Engineer: The target is an anti-sigma factor antagonist from Spirochaetales.

Target sequence: MELKIRKQGEIYIIDVSGDMDLYNTNQLKELFMKMLAKNIERFIINLENVSYIDSSGVGTLINIFSTVKQKNLKFYLANVHGTTKKVLELTKLMGFFPIAPSVEEALGAMQ

Starting nanobody sequence: QVQLVESVGGLVQPGDSLRLSCAASGPTSNVVLEAWFRQVPGKEREFVSHIDAFGITKYADSVEGRFTISRDSAKRTVYLQMNTLAPEDTAAYYCAASLEFIVNRVPISAFSSWGQGTLVTVSS

Structure prediction before any mutation:
């Protein structure tokens, strides 16, 4: 898993690349917790380059979004496609997350 | 784009200290990583230090414990405090900024904005 951070004004974008699995998904959770500690309030997780996701990866996304909701913060998943889309469909989570087709659309929705 | 201007370097003696500054202007709000590199003529530009948007610092092994990177966000300025200078620290020093930060891996190609460089000479 590779994590890349970008920002547009006060909105932070986490580009996730590679696999989201038991062995690496904690990296994303640790980054998110660090960002919360720095009072970041608007997040986009870009899944464009995610090639594989398992139950641990899905659990991490659930945990992040549940934390965001509890704190009344802003959150989108962007570019849910391929295997990731199939996993979220099979687990009936496509309606649970706020999802945008692209980072650009997620940014527009957060303005 | 983001513009970076380094302070004037200098000629110093071994064991001396010198502080460099890098003033940023333009659209700096999206900068997530700031760094110092150095280059000896005829050699590749090498990493010295960086500081990320969260204030976490990293140093090259050759300078750790002697050099300190810091940031004054109100002044839009990054500093490099260089202590216990040695002749091998003689180089052109460059500040750099990036709009993206790869966790645990920061290639030089990630830096989109560069200062003009400033010469630091430590006498032999």
């Amino acid at each position: 898993m590779e994590l890349k951070i970008r920002k547009q004004g006060e909105i932070y974008i986490i580009d996730v690349s590679g696999d989201m699995d038991l062995y690496n998904t904690n990296q994303l959770k640790e980054l998110f917790m660090k960002m919360l500690a720095k009072n970041i309030e608007r997040f986009i997780i870009n899944l464009e380059n995610v090639s594989y996701i398992d139950s641990s990866g899905v659990g991490t996304l659930i945990n992040i979004f549940s934390t965001v909701k509890q704190k009344n913060l802003k959150f989108y998943l962007a570019n849910v496609h391929g295997t990731t889309k199939k996993v979220l469909e099979l687990t009936k989570l496509m309606g649970f997350f706020p999802i945008a087709p692209s980072v650009e659309e997620a940014l527009g929705a957060m303005q | 784009q983001v513009q970076l201007v380094e302070s004037v370097g200098g000629l110093v003696q071994p064991g001396d200290s010198l502080r460099l500054s890098c003033a940023a202007s333009g659209p700096t709000s999206n900068v997530v990583l700031e760094a110092w590199f150095r280059q000896v003529p005829g050699k590749e530009r090498e990493f010295v230090s960086h500081i990320d948007a969260f204030g976490i610092t990293k140093y090259a092994d050759s300078v750790e414990g002697r050099f300190t990177i810091s940031r004054d966000s109100a002044k839009r300025t990054v500093y490099l405090q260089m202590n216990t200078l040695a002749p091998e620290d003689t180089a052109a020093y460059y500040c750099a900024a990036s709009l993206e930060f790869i966790v645990n891996r920061v290639p030089i190609s990630a830096f989109s904005s560069w200062g003009q460089g400033t010469l630091v000479t430590v006498s032999s």

All structures and outcomes here are model predictions rather than experimental measurements. What does F101V+I102P do to the binder?

Analyst: It is predicted to bind worse. V101 keeps the backbone hydrogen bond with target I5 but loses phenylalanine's packing there. I102 rests against target E2 and K4, whereas proline only grazes L3 and K4. Binder R105 also loses its salt bridge to target E2. Proline's rigid ring may distort this stretch of CDR3.

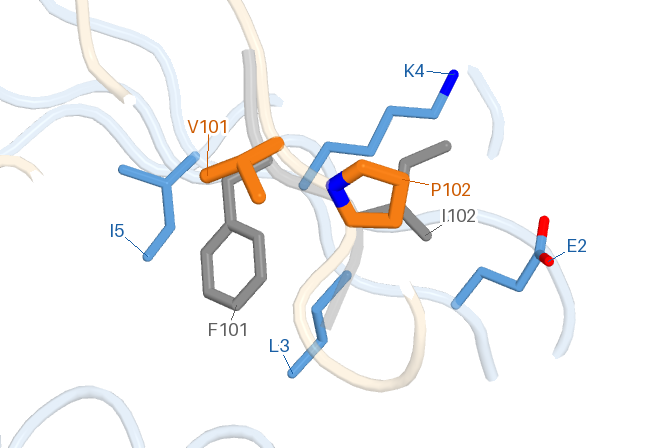
F101V+I102P beside target E2, L3, K4 and I5, with old side chains gray, new ones orange and target residues blue. Dashes in these pictures mark polar contacts in a single prediction; the description keeps to bonds found in a majority of the models.

Engineer: What about F54H+V103P?

Analyst: Computed binding goes down sharply, and the mutant has no reliable pose. Binder F54 normally nestles among target I5, L31, M35, K38 and I40, while V103 forms a backbone hydrogen bond with target L3. Histidine is more polar than phenylalanine, and proline lacks a backbone NH, so either could be responsible.

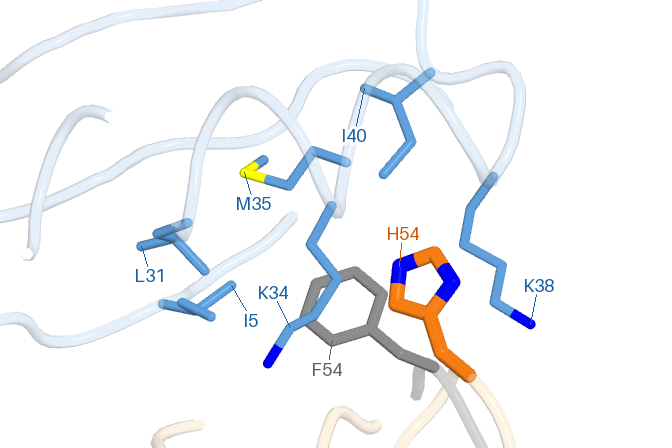
F54H laid onto the earlier design's pose, near target I5, L31, M35, K38 and I40.

Engineer: How does E100L+F101Y fare?

Analyst: The predicted effect is negative. Binder E100 forms a salt bridge with target K4, which leucine merely brushes. Y101 preserves the contacts with target I5, making the lost charge pair the likelier cause.

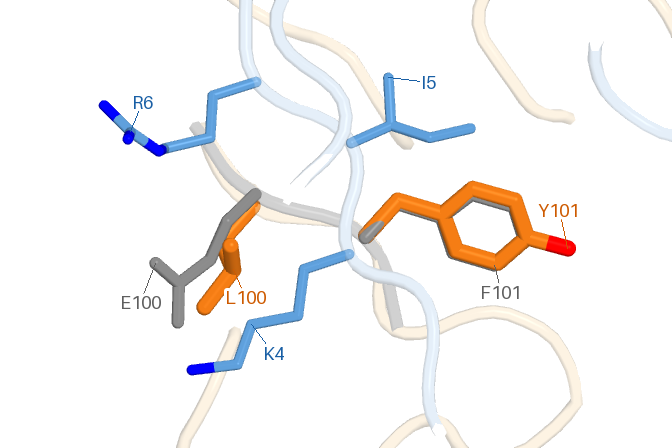
E100L+F101Y with target K4, I5 and R6.

Engineer: And F101W+R105K?

Analyst: Computed binding is about the same, so the starting design remains the running best. Tryptophan keeps both the backbone hydrogen bond and the packing with target I5. Lysine, positive like arginine, still pairs with target E2.

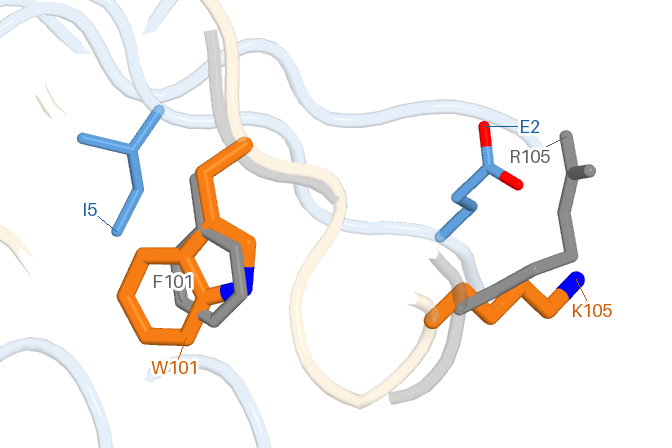
F101W+R105K with target E2 and I5.

Engineer: What happens with N30D+E100K?

Analyst: The modelled interface deteriorates badly. In CDR1, D30 retains the hydrogen bond to the backbone of target G9 but loses asparagine's contact with K7 and Q8. Binder K100 puts a positive charge beside target K4, replacing a salt bridge with likely repulsion. Both substitutions may contribute.

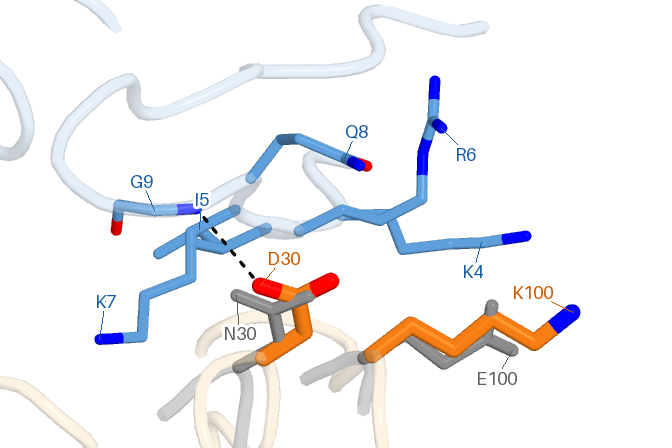
N30D+E100K beside the target stretch from K4 to G9.

Engineer: What does F101V+I102L give?

Analyst: The predicted effect is roughly neutral, and the running best stays. Leucine lies against target E2 and K4 as isoleucine does, and this time V101 keeps its packing with target I5. That points to proline as the main problem in F101V+I102P.

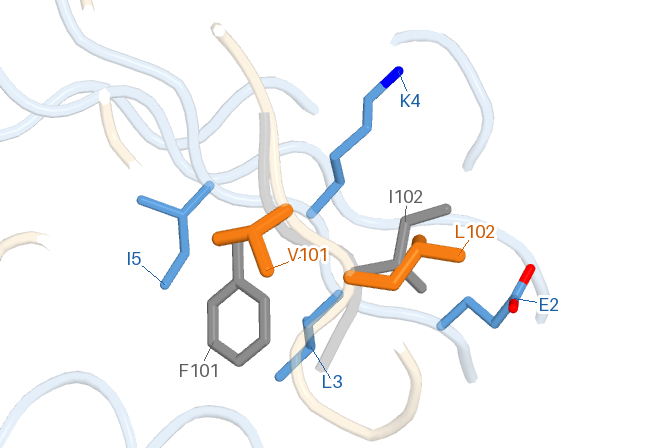
F101V+I102L with target E2, L3, K4 and I5.

Engineer: How about F54A+F101W?

Analyst: This mutant is predicted to bind far worse. Alanine still meets target K38 and I40, but loses I5, L31 and M35, along with the backbone hydrogen bond to K38. A new contact between binder A53 and target Y12 does not compensate. W101 keeps its contacts and is tolerated alongside R105K, so the vacated hydrophobic patch is the probable cause.

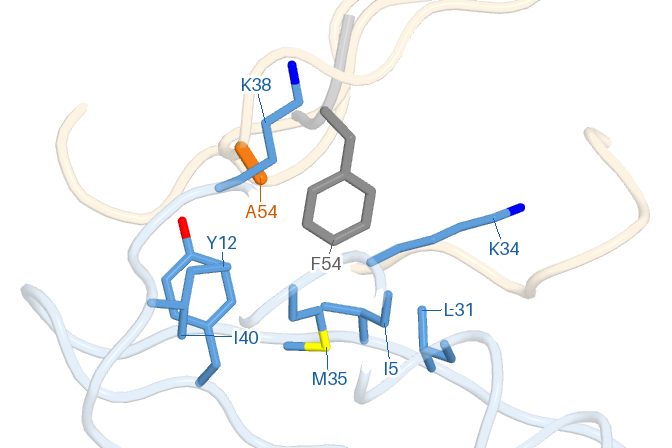
F54A among target I5, Y12, L31, M35, K38 and I40.

Engineer: What is the effect of V32W+E100Y?

Analyst: It is predicted to weaken binding greatly, and no dependable pose emerges. Binder V32 sits against target R6 and K7, where tryptophan may be too bulky. Tyrosine also removes the charge that pairs with target K4. The two effects cannot be separated.

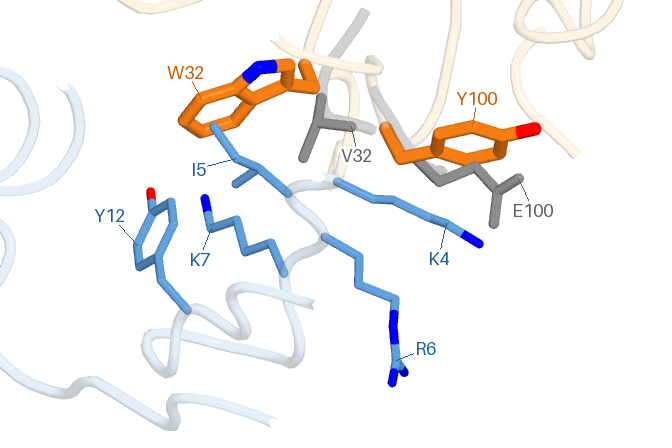
V32W+E100Y with target K4, I5, R6, K7 and Y12.

Engineer: And N30T+R105L?

Analyst: Computed binding goes down. Threonine only skims target K7 and Q8 and loses the hydrogen bond to G9. Leucine cannot replace arginine's salt bridge with target E2 and finds no lasting contact. CDR1 and CDR3 thus both give up polar interactions.

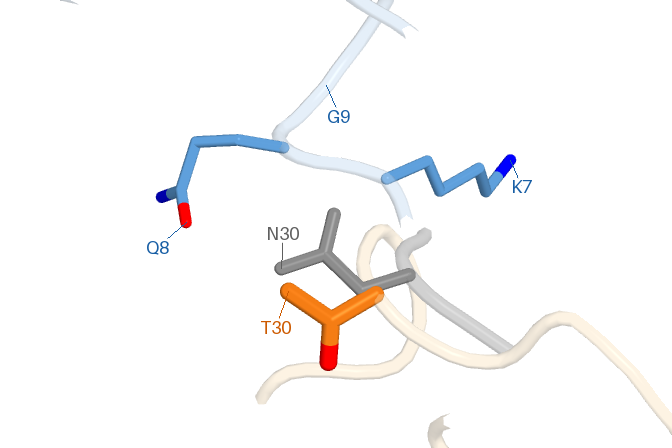
N30T beside target K7, Q8 and G9.

Engineer: What comes of F54E+I102W?

Analyst: The predicted effect is strongly negative, and the binder cannot be placed with confidence. Glutamate would bring a charge into the largely hydrophobic patch around target L31, M35 and I40, which is usually costly. Tryptophan might also crowd target E2 and K4.

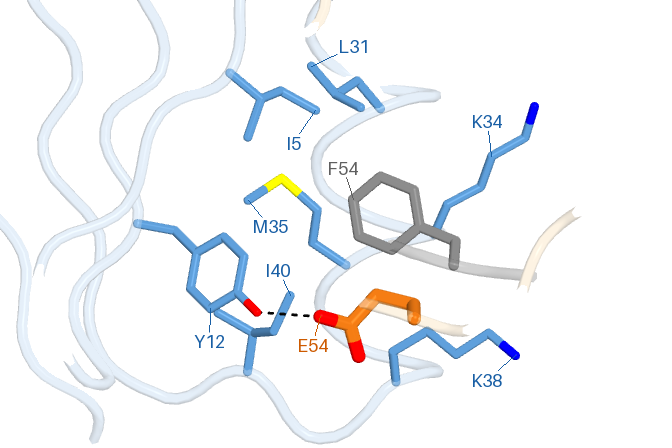
F54E with target I5, L31, M35, K38 and I40.

Engineer: What about F54V+F101W?

Analyst: The modelled interface deteriorates, though less than with F54A+F101W. Like alanine, valine reaches target K38 and I40 but not I5, L31 or M35, and the hydrogen bond to K38 goes. Since these mutants differ only at binder position 54, valine's extra nonpolar bulk probably softens the loss.

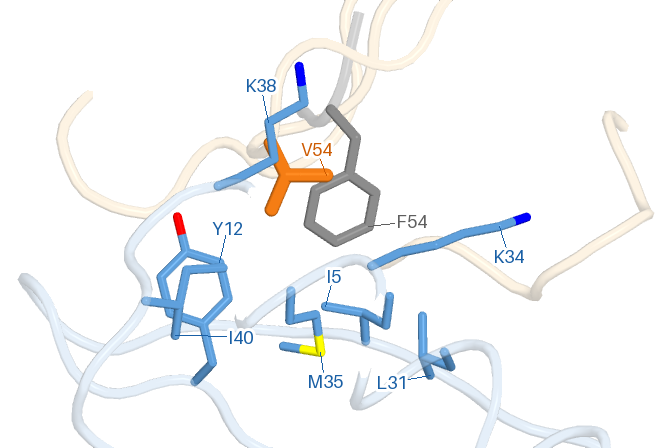
F54V among target I5, L31, M35, K38 and I40.

Engineer: How does G55D+L99K fare?

Analyst: It is predicted to bind better and becomes the running best. In CDR2, G55 has no stable contact, while aspartate lightly touches target K38, suggesting a charge attraction. In CDR3, K99 grazes target I5 and R6 as leucine does, and now K7 too. These faint contacts do not settle which substitution helps.

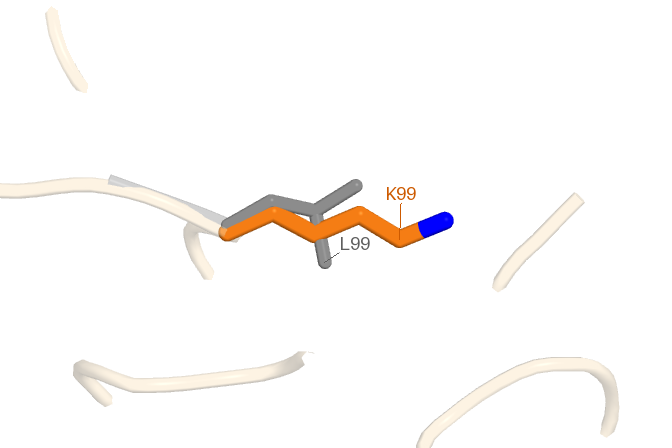
L99K, with no target residue close enough to be drawn.

Engineer: On that background, what does N30H+D55Y do?

Analyst: Computed binding drops steeply. In the running best, N30 lies against target K7 and hydrogen-bonds to Q8 and the backbone of G9. Histidine still touches Q8, but trades those bonds for one to the K7 backbone. Tyrosine removes the negative charge near target K38 and makes no lasting contact. Either loss could matter.

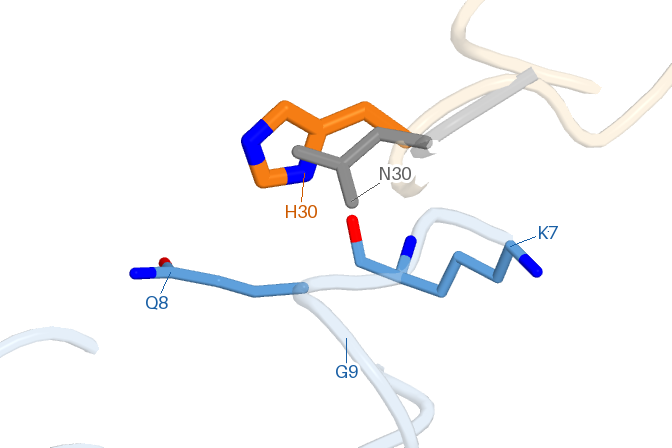
N30H beside target K7, Q8 and G9.

Engineer: And D52A+A53V?

Analyst: The modelled interface improves, and both substitutions join the running best. Binder A53 only brushes target Y12, whereas valine settles against I5, adding nonpolar contact next to binder F54. The gain comes although binder V103 loses touch with target L31. Binder position 52 has no stable target contact either way, but removing its charge could help indirectly.

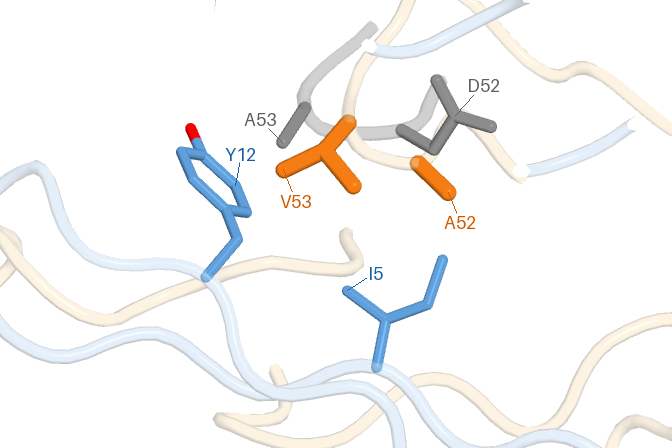
D52A+A53V with target I5 and Y12.

Engineer: What happens with N30D+V32E?

Analyst: The mutant is predicted to bind much worse, with no trustworthy pose. Acidic side chains might seem suited to target R6 and K7, but the fit of binder V32 against them and the hydrogen bonds of N30 apparently matter more than opposite charge.

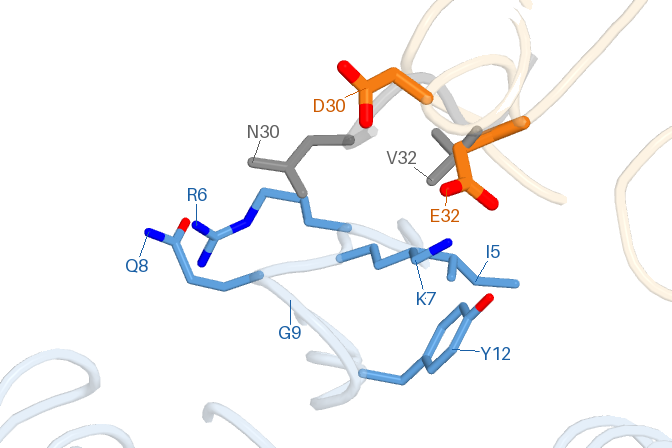
N30D+V32E with target R6, K7, Q8 and G9.

Engineer: How about V53M+R105H?

Analyst: This pair is predicted to weaken binding. Methionine keeps contact with target I5 and adds Y12, but histidine, shorter than arginine and mostly neutral, loses the salt bridge to target E2. Binder F54 also parts from target L31, binder D55 loses a salt bridge it now makes with target K38, and binder F101 loses its packing with target I5. The longer methionine may displace its neighbours.

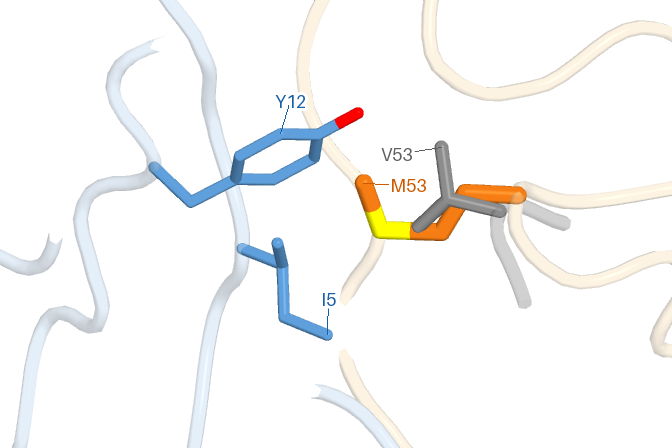
V53M beside target I5 and Y12.

Engineer: What does V53D+R105N give?

Analyst: Computed binding holds about level, so the running best keeps V53 and R105. Aspartate gives up target I5 but forms a salt bridge with K7, and it touches and hydrogen-bonds to Y12. Meanwhile, N105 loses the pairing with target E2, and binder F54 loses target L31. The new polar contacts plausibly offset the losses.

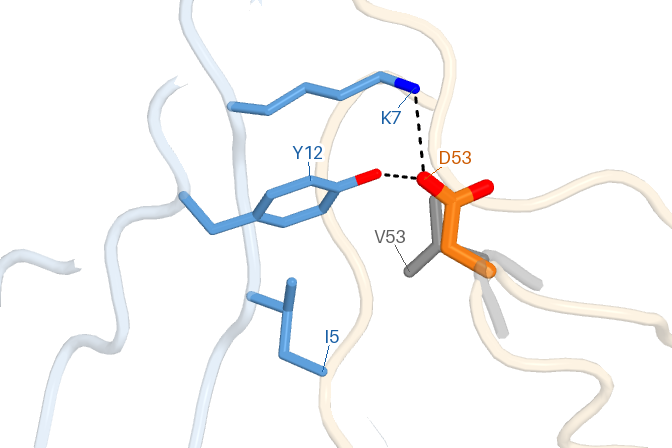
V53D with target I5, K7 and Y12.

Engineer: What is the effect of S29E+A110L?

Analyst: Computed binding goes up, and both are carried forward. In CDR1, E29 makes the same backbone hydrogen bond to target K7 as serine. In CDR3, neither A110 nor L110 holds a contact with the target. The contacts do not explain the gain, though glutamate may benefit from the target's nearby positive charge.

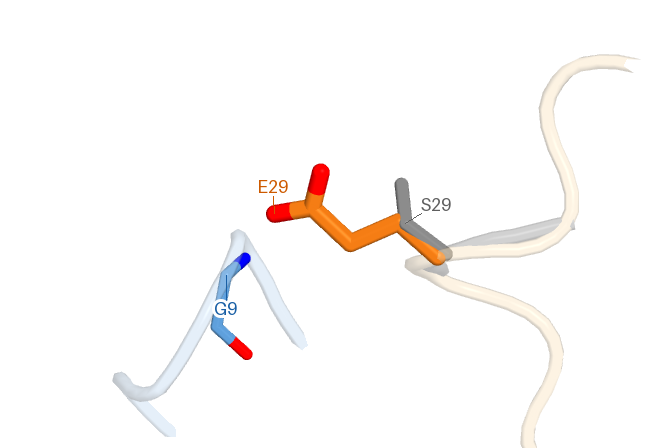
S29E near target G9.

Engineer: Which design is best overall?

Analyst: The one carrying S29E+D52A+A53V+G55D+L99K+A110L. It is predicted to bind far better than the start, with a confidently modelled interface.

Final sequence: QVQLVESVGGLVQPGDSLRLSCAASGPTENVVLEAWFRQVPGKEREFVSHIAVFDITKYADSVEGRFTISRDSAKRTVYLQMNTLAPEDTAAYYCAASKEFIVNRVPISLFSSWGQGTLVTVSS

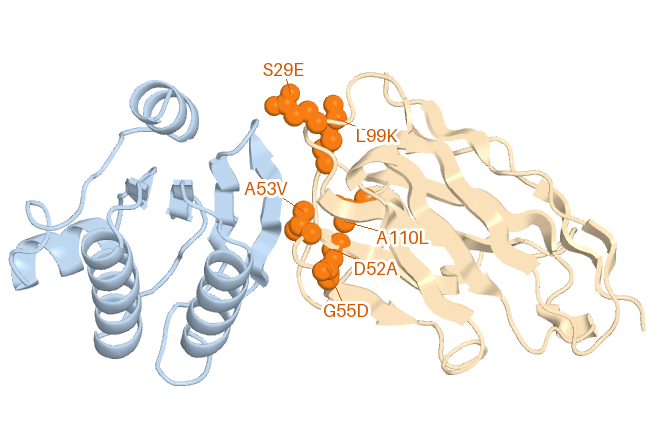
The whole final complex, with the target pale blue, the binder pale orange and side chains that differ from the start as orange spheres.

Engineer: What does this target want from a binder?

Analyst: The predictions favor a CDR3 that runs along the target's first strand, with binder F101 and V103 making backbone hydrogen bonds to target I5 and L3. Around these they favor matching charges: an acid at binder 100 for target K4, and arginine or lysine at binder 105 for target E2. Binder position 101 tolerates valine or tryptophan, and 102 accepts isoleucine or leucine.

In CDR2, they favor a large hydrophobic side chain at 54, with phenylalanine covering target L31, M35, K38 and I40. Beside it, binder V53 suits target I5 and binder D55 pairs with target K38, while aspartate at 53 appears to be a polar alternative. In CDR1, they favor N30 for its hydrogen bond to target G9, and compact V32 against target R6 and K7.

The predictions disfavor mutants with proline at binder 102 or 103, a small or polar residue at 54, no acid at 100, or the replacements tried at 30 and 32. Because substitutions come in pairs, most single-position preferences are inferences. Every predicted gain keeps the main contact side chains and changes positions around them.